The nanobody covered a largely helical surface of a tail assembly chaperone from Caudoviricetes, where nonpolar side chains lay beside a run of aspartates and a loop near the C-terminus. All structures and binding effects described here came from computation, and none was measured at the bench.

Target sequence: MTNIFKLDDIRSAAERRFAPTKFELGDGTVVTLPSVLRLGEKAREKVFAAIDEITDIQDQDDKDDSEVAEAVVEVTGRILAEVADRPKKLLASLEHDDIEVQAHLYMTVLTRWTKEVQMGEAESSPS

Starting nanobody, numbered sequentially along its chain: EVQVVESGGGLVQPGGSLRLSCAASGFTPNSGIVVMGWYRQAPGNQHERVAIIVLLGRTKYPDSVKGRFTISRDNAKNTGYLQMNSLKSEDTAVYYCATSDSFDGVKGLKYWGQGTQVTVSS

At the outset, the binder's CDR2 loop rested against target Phe48 and Ile51 and formed salt bridges with the aspartates, while CDR3 lay near target Gln58 and Met107. Each candidate was made from, and compared with, the best design so far, called the parent.

For the first candidate, L56R, the prediction was much weaker binding than the parent's. Leu56 in CDR2 had nestled among target Val36, Phe48, Ile51, Thr114 and Val117. The mutant could not be placed reliably, but a charged arginine probably suited this mostly nonpolar pocket poorly.

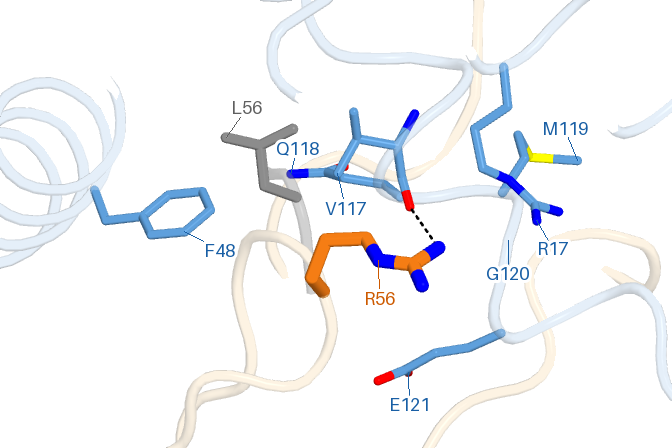
L56R near target Phe48, Val117 and Met119, with the old side chain gray, the new one orange and target residues blue. In every panel, a dashed line is a polar contact in that particular model; the description keeps to bonds found in a majority of the models.

The binder bearing L55T and G105A was predicted to stick about as well as the parent, which was retained. In CDR2, Thr55 exchanged leucine's packing against target Ile51, Leu110 and Thr111 for a hydrogen bond to Gln118. In CDR3, Ala105 settled against target Ala103 and Met107, which glycine had only grazed, and its backbone bonded to Gln58. Gains and losses may have cancelled in the shifted pose.

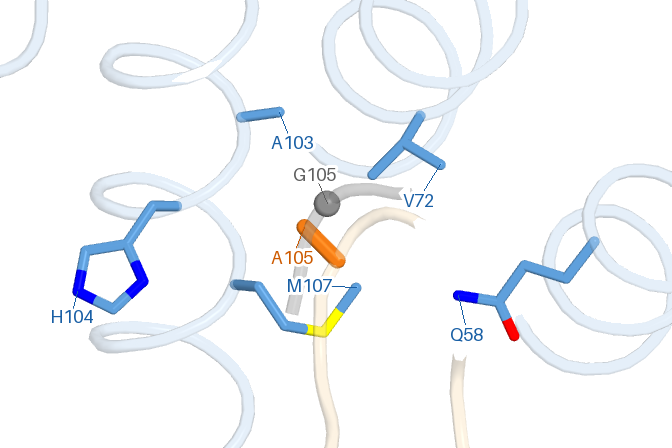
G105A beside target Gln58, Ala103 and Met107.

L55T with D104L weakened predicted binding. Here Thr55 touched target Ile51 and hydrogen-bonded to Thr114, but again missed Leu110 and Thr111. In CDR3, Leu104 lost aspartate's backbone hydrogen bond to target Gln58 and scarcely reached His104. Both loops thus gave up contacts as the binder moved, and either mutation could have been responsible.

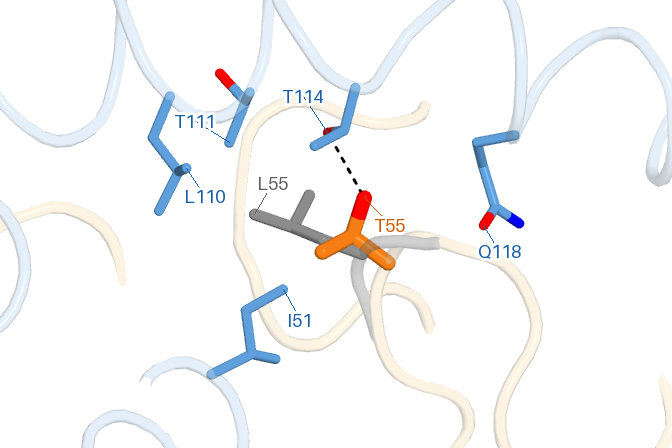
L55T among target Ile51, Leu110, Thr111 and Thr114.

The V54Y and D104S mutant was expected to bind less avidly than the parent. Val54 in CDR2 had hardly met the target, whereas tyrosine reached target Asp52, Thr55 and Asp56, hydrogen-bonding to the last. Ser104 kept the backbone bond to target Gln58 but left His104. The pose changed and binder Leu55 came away from target Leu110 and Thr111, suggesting that the new contacts did not repay the lost packing.

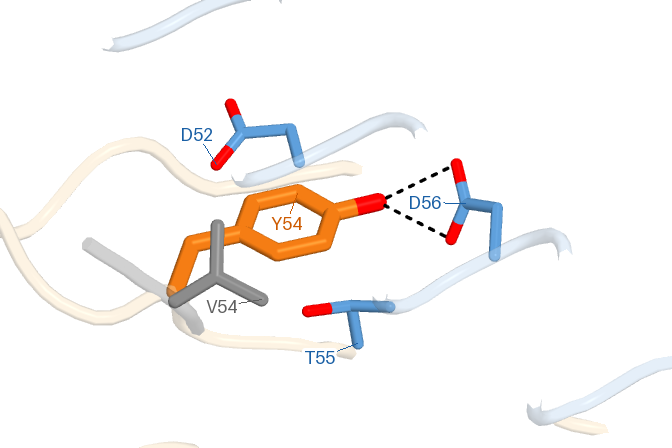
V54Y near target Asp52, Thr55 and Asp56, with the old binder laid onto the new pose.

With G57H and R58L, computed binding deteriorated sharply relative to the parent. In CDR2, the Gly57 backbone had bonded to target Gln118, while Arg58 lay along target Phe48 and Ile51 and paired with Asp52. Both replacements contacted only Phe48 in an altered pose. Arginine offers a hydrocarbon stem and a charged tip, and leucine could plausibly imitate only the stem, although its effect was not separated from histidine's.

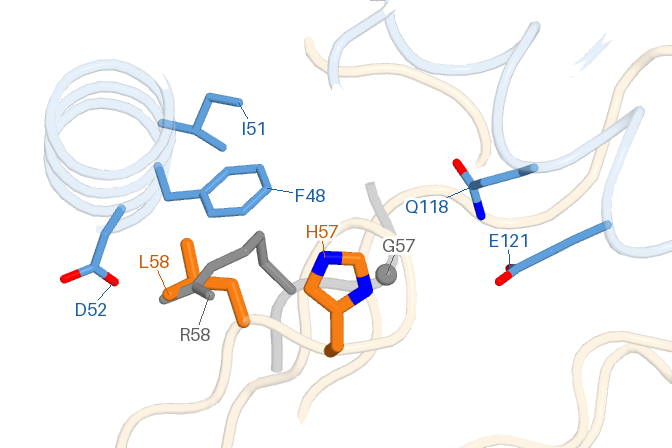
R58L and G57H beside target Phe48, Ile51, Asp52 and Gln118.

Introducing S100D and F103Y was predicted to raise binding, and both CDR3 mutations passed into the new parent. Position 100 had no lasting target contact before or after. Tyr103 stayed against target Gln58 and Met107 and left Ile54 and Thr55, adding a hydrogen bond to Gln58 and a backbone one to Thr111. Binder Arg49 also gained a bond to the backbone of target Thr55. These polar contacts may have helped, as may an indirect effect of Asp100.

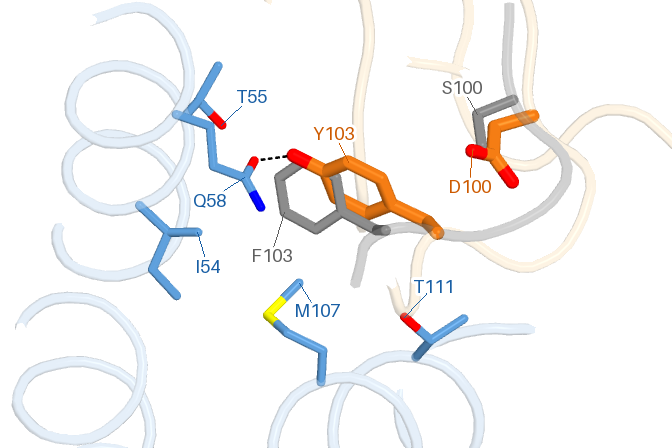
F103Y and S100D with target Ile54, Gln58, Met107 and Thr111.

For R58Y with Y61N, the computed verdict was weaker binding than the parent's. In CDR2, Tyr58 still covered target Phe48 and Ile51, but a hydrogen bond replaced the salt bridge to Asp52. Asn61 lost tyrosine's contact with target Ser125. Removing a positive charge beside an acidic helix was a likely cost, though either mutation could have contributed.

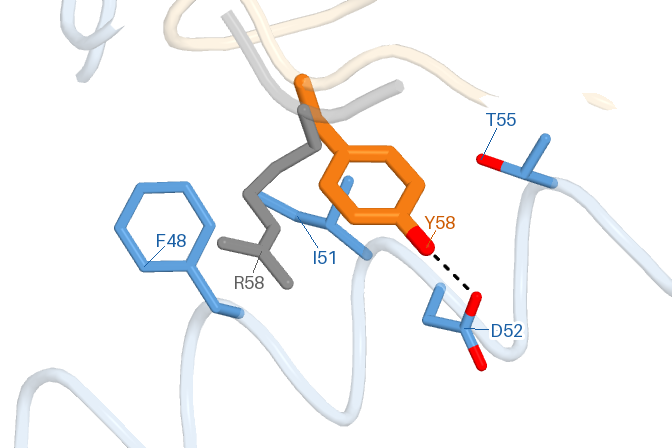
R58Y against target Phe48, Ile51 and Asp52.

The binder bearing Y103F and G105N was expected to hold the target better than the parent, and took its place, with Asp100 retained. The restored Phe103 lay against target Ile51, Ile54 and Met107, a nonpolar setting suited to a ring without a hydroxyl. Asn105 only brushed target Gln58. As the pose adjusted, binder Val34 met target Thr111 and binder Asp104 hydrogen-bonded to target His104. Neither mutation could be credited alone.

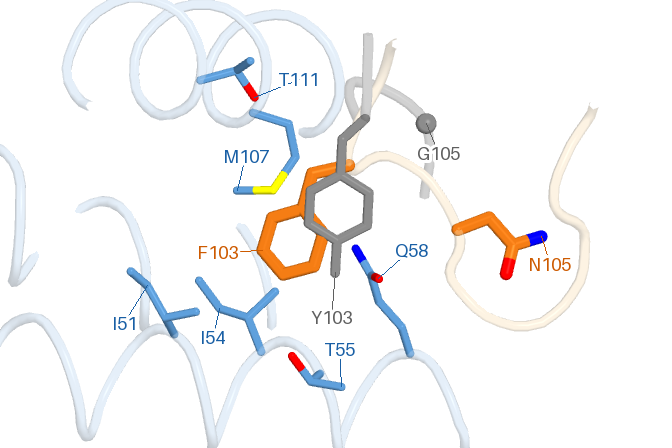
Y103F and G105N near target Ile51, Ile54, Gln58 and Met107.

L55H with F103L greatly weakened modelled binding. His55 kept target Ile51 but left Leu110 and Thr111 for Thr114 and Gln118. Leu103 kept target Met107 but no longer reached Ile51 or Ile54. A more polar residue in CDR2 and a smaller one in CDR3 probably left the hydrophobic surface less well covered.

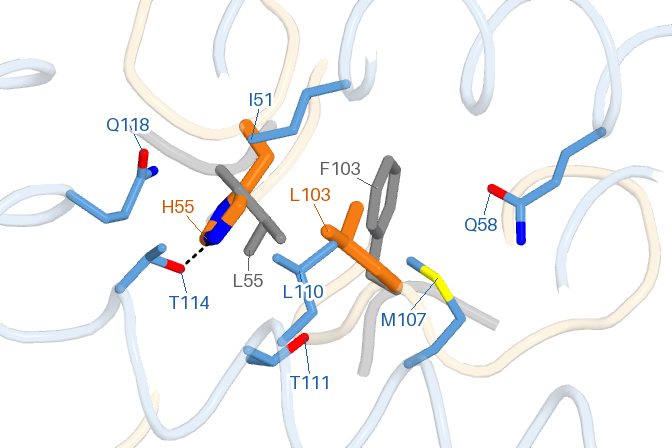
F103L and L55H among target Ile51, Met107, Leu110 and Thr114.

The V54T and V106N mutant was predicted to bind far less avidly than the parent. Thr54 moved closer to target Ile51. In CDR3, Val106 had rested on target Thr55 and Gln58, with a backbone hydrogen bond to the latter, while asparagine made only glancing contacts. Both mutations added polarity, and the accompanying shift drew binder Leu55 off target Leu110 and Thr111, which may have compounded the loss.

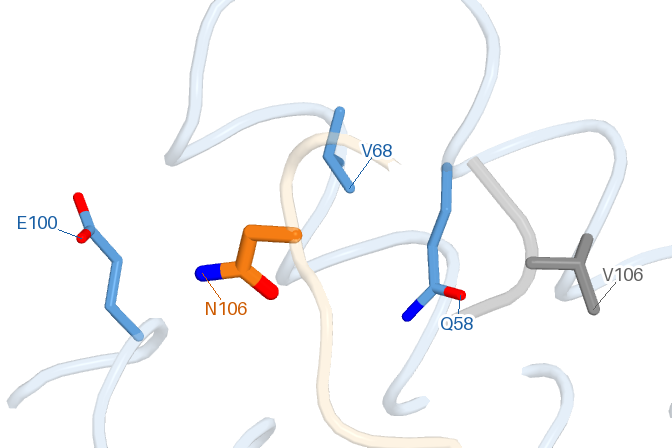
V106N near target Gln58, Val68 and Glu100, with the old binder laid onto the new pose.

With G57D and F103I, predicted binding fell steeply relative to the parent. Asp57 traded glycine's backbone bond to target Gln118 for a bond to the backbone of Gly120. Ile103, like leucine before it, held target Met107 but lost Ile51 and Ile54. This suggested that an aliphatic side chain lacked the ring's reach, although losing a flexible glycine could also have mattered.

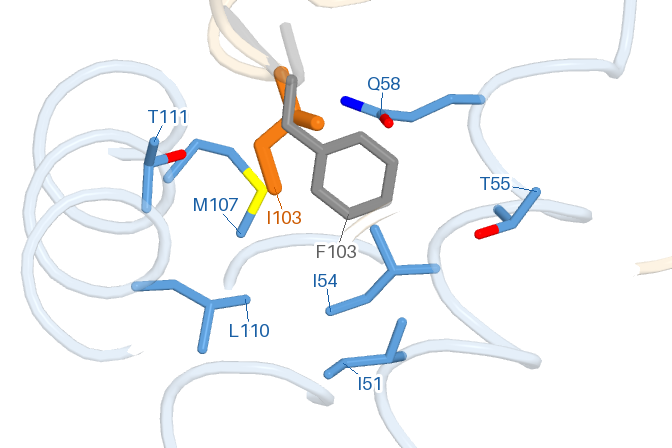
F103I beside target Ile51, Ile54, Gln58 and Met107.

Introducing K107M was expected to lower binding greatly. Lys107 in CDR3 had lain against target Asp59 and hydrogen-bonded to the backbone of Gln60. Methionine, lacking the charged amino group, moved to target Asp65 and Val68, and binder Leu55 slipped off target Leu110 and Thr111. This lone mutation suggested that lysine's hold on the acidic stretch helped position the whole binder.

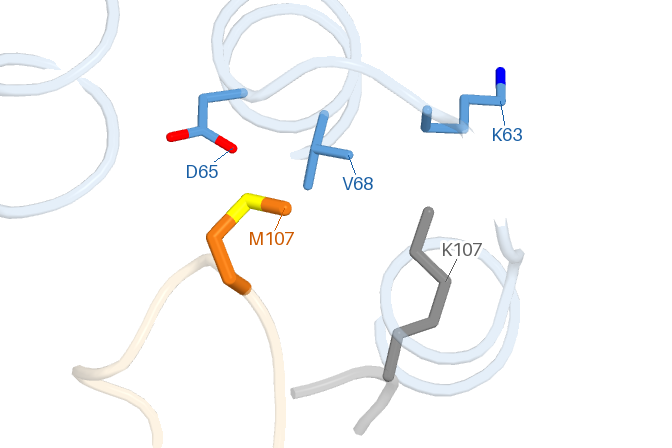
K107M near target Lys63, Asp65 and Val68, with the old binder laid onto the new pose.

For K60H with F103P, the prediction was much weaker binding than the parent's. In CDR2, His60 replaced lysine's salt bridge to target Asp56 with a hydrogen bond to Asp52. Pro103 met target Thr111 instead of Ile51, Ile54 and Met107. The lost charge pair, the missing ring and proline's restricted backbone were all plausible causes.

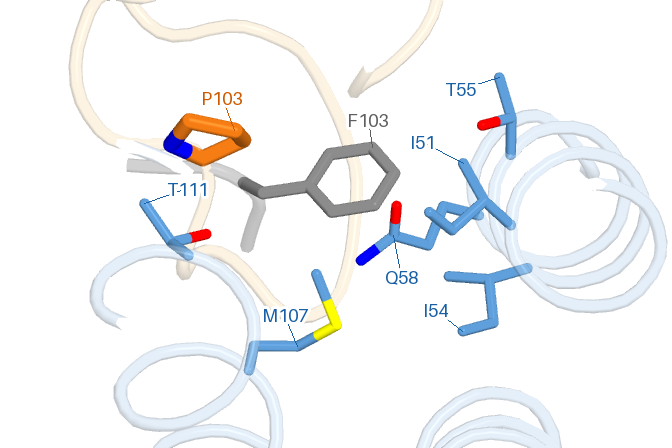
F103P with target Ile51, Ile54, Met107 and Thr111.

The binder bearing L55Y was predicted to stick far less well than the parent. Tyr55 left target Leu110 and Thr111 for the pocket of Val36, Phe48, Ile51, Thr114 and Val117. Its previous occupant, binder Leu56, lost touch with target Val36 and Ile51. The ring was apparently too large for leucine's place and crowded its neighbour.

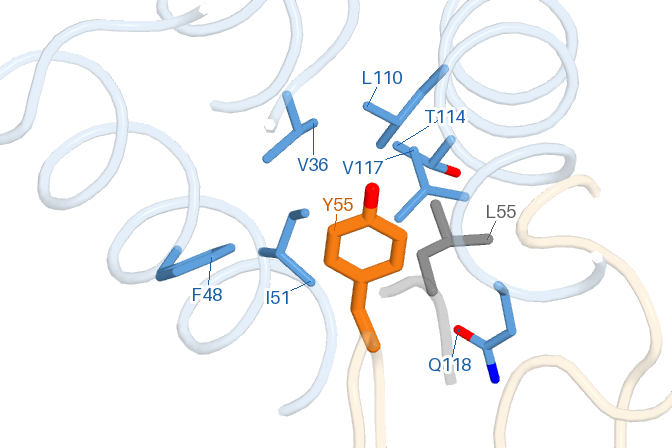
L55Y among target Val36, Phe48, Ile51, Leu110 and Val117.

L56V with R58L severely weakened computed binding. No dependable pose emerged, so the new contacts were unknown. The shorter valine may have underfilled the pocket around target Val36 and Phe48, and Leu58 had no charge to pair with target Asp52.

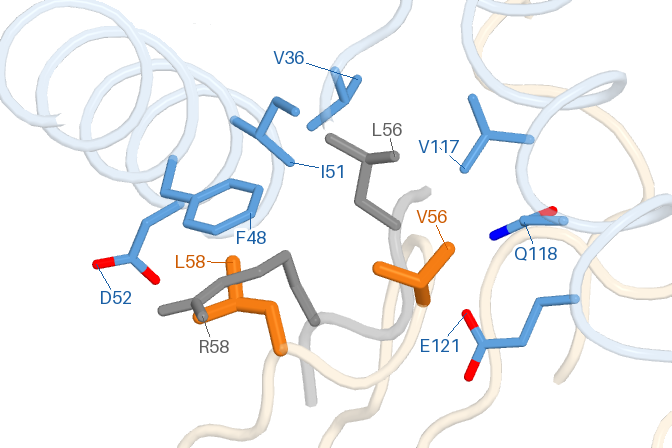
L56V and R58L near target Val36, Phe48, Ile51 and Asp52.

The L56E and R58T mutant was expected to bind much less avidly than the parent. Its placement was also too uncertain to interpret. In the parent's arrangement, Glu56 would have brought a charge into the nonpolar pocket, while Thr58 would have lacked the length and charge to bridge to target Asp52.

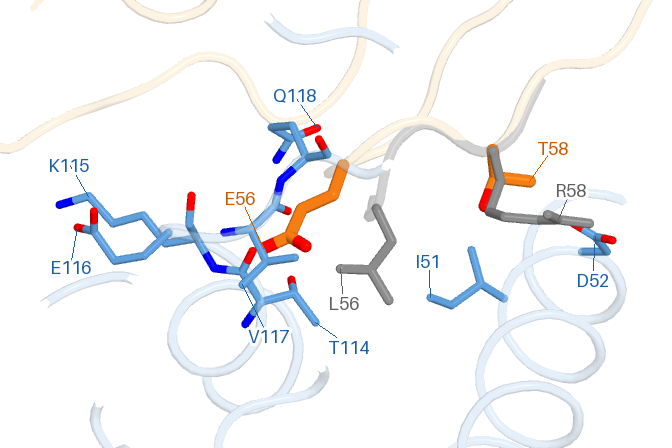
L56E and R58T near target Ile51, Asp52, Thr114 and Val117, with the variant laid onto the earlier design's pose.

With G108N, predicted binding improved relative to the parent, and the mutation was kept. Neither residue at this CDR3 position made a persistent target contact. The pose shifted and binder Lys60 lost its packing against target Thr55, so the contacts did not explain the gain. Asparagine may have restricted the loop to a more favorable shape.

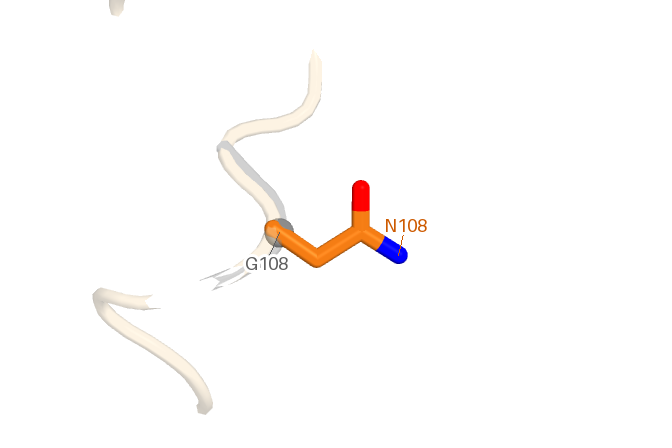
G108N, with no target residue close enough to be drawn.

This candidate was the best overall, with predicted binding far better than that of the start. It carried S100D, G105N and G108N, position 103 having returned to phenylalanine.

Final sequence: EVQVVESGGGLVQPGGSLRLSCAASGFTPNSGIVVMGWYRQAPGNQHERVAIIVLLGRTKYPDSVKGRFTISRDNAKNTGYLQMNSLKSEDTAVYYCATDDSFDNVKNLKYWGQGTQVTVSS

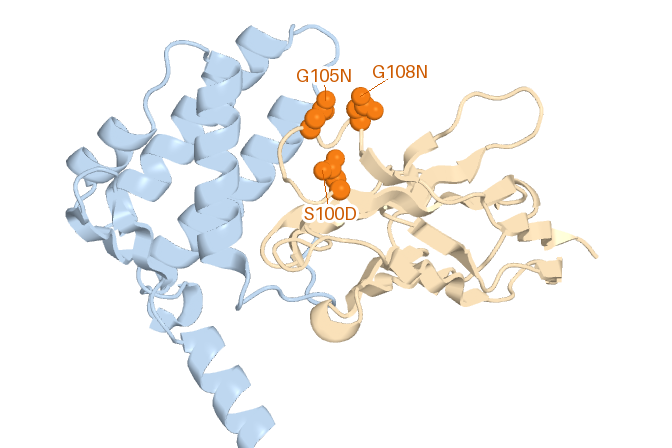
The whole final complex, with the target pale blue, the binder pale orange and the side chains that differ from the start as orange spheres.

Taken together, the predictions favored a binder that covered the target's hydrophobic patch with closely fitting side chains. In the confidently modelled final interface, binder Leu55 sat on target Ile51, Leu110 and Thr111, binder Leu56 filled the pocket around target Val36 and Phe48, and binder Phe103 spanned target Ile51, Ile54 and Met107. The acidic edge called for positive charge, with binder Arg49, Arg58, Lys60 and Lys107 together engaging target Asp52, Asp56, Asp59 and Asp61. Binder Asp104 and Val106 held target Gln58 through backbone hydrogen bonds.

The clearest things to avoid were arginine at binder position 56, a bulky ring at 55 and loss of the lysine at 107. Paired mutations also argued, less directly, against replacing Arg58, Lys60, Asp104 or Val106, or removing the ring at 103. The predictions favored keeping those contacts and placing small polar residues at CDR3 positions 100, 105 and 108, which touched the target little or not at all.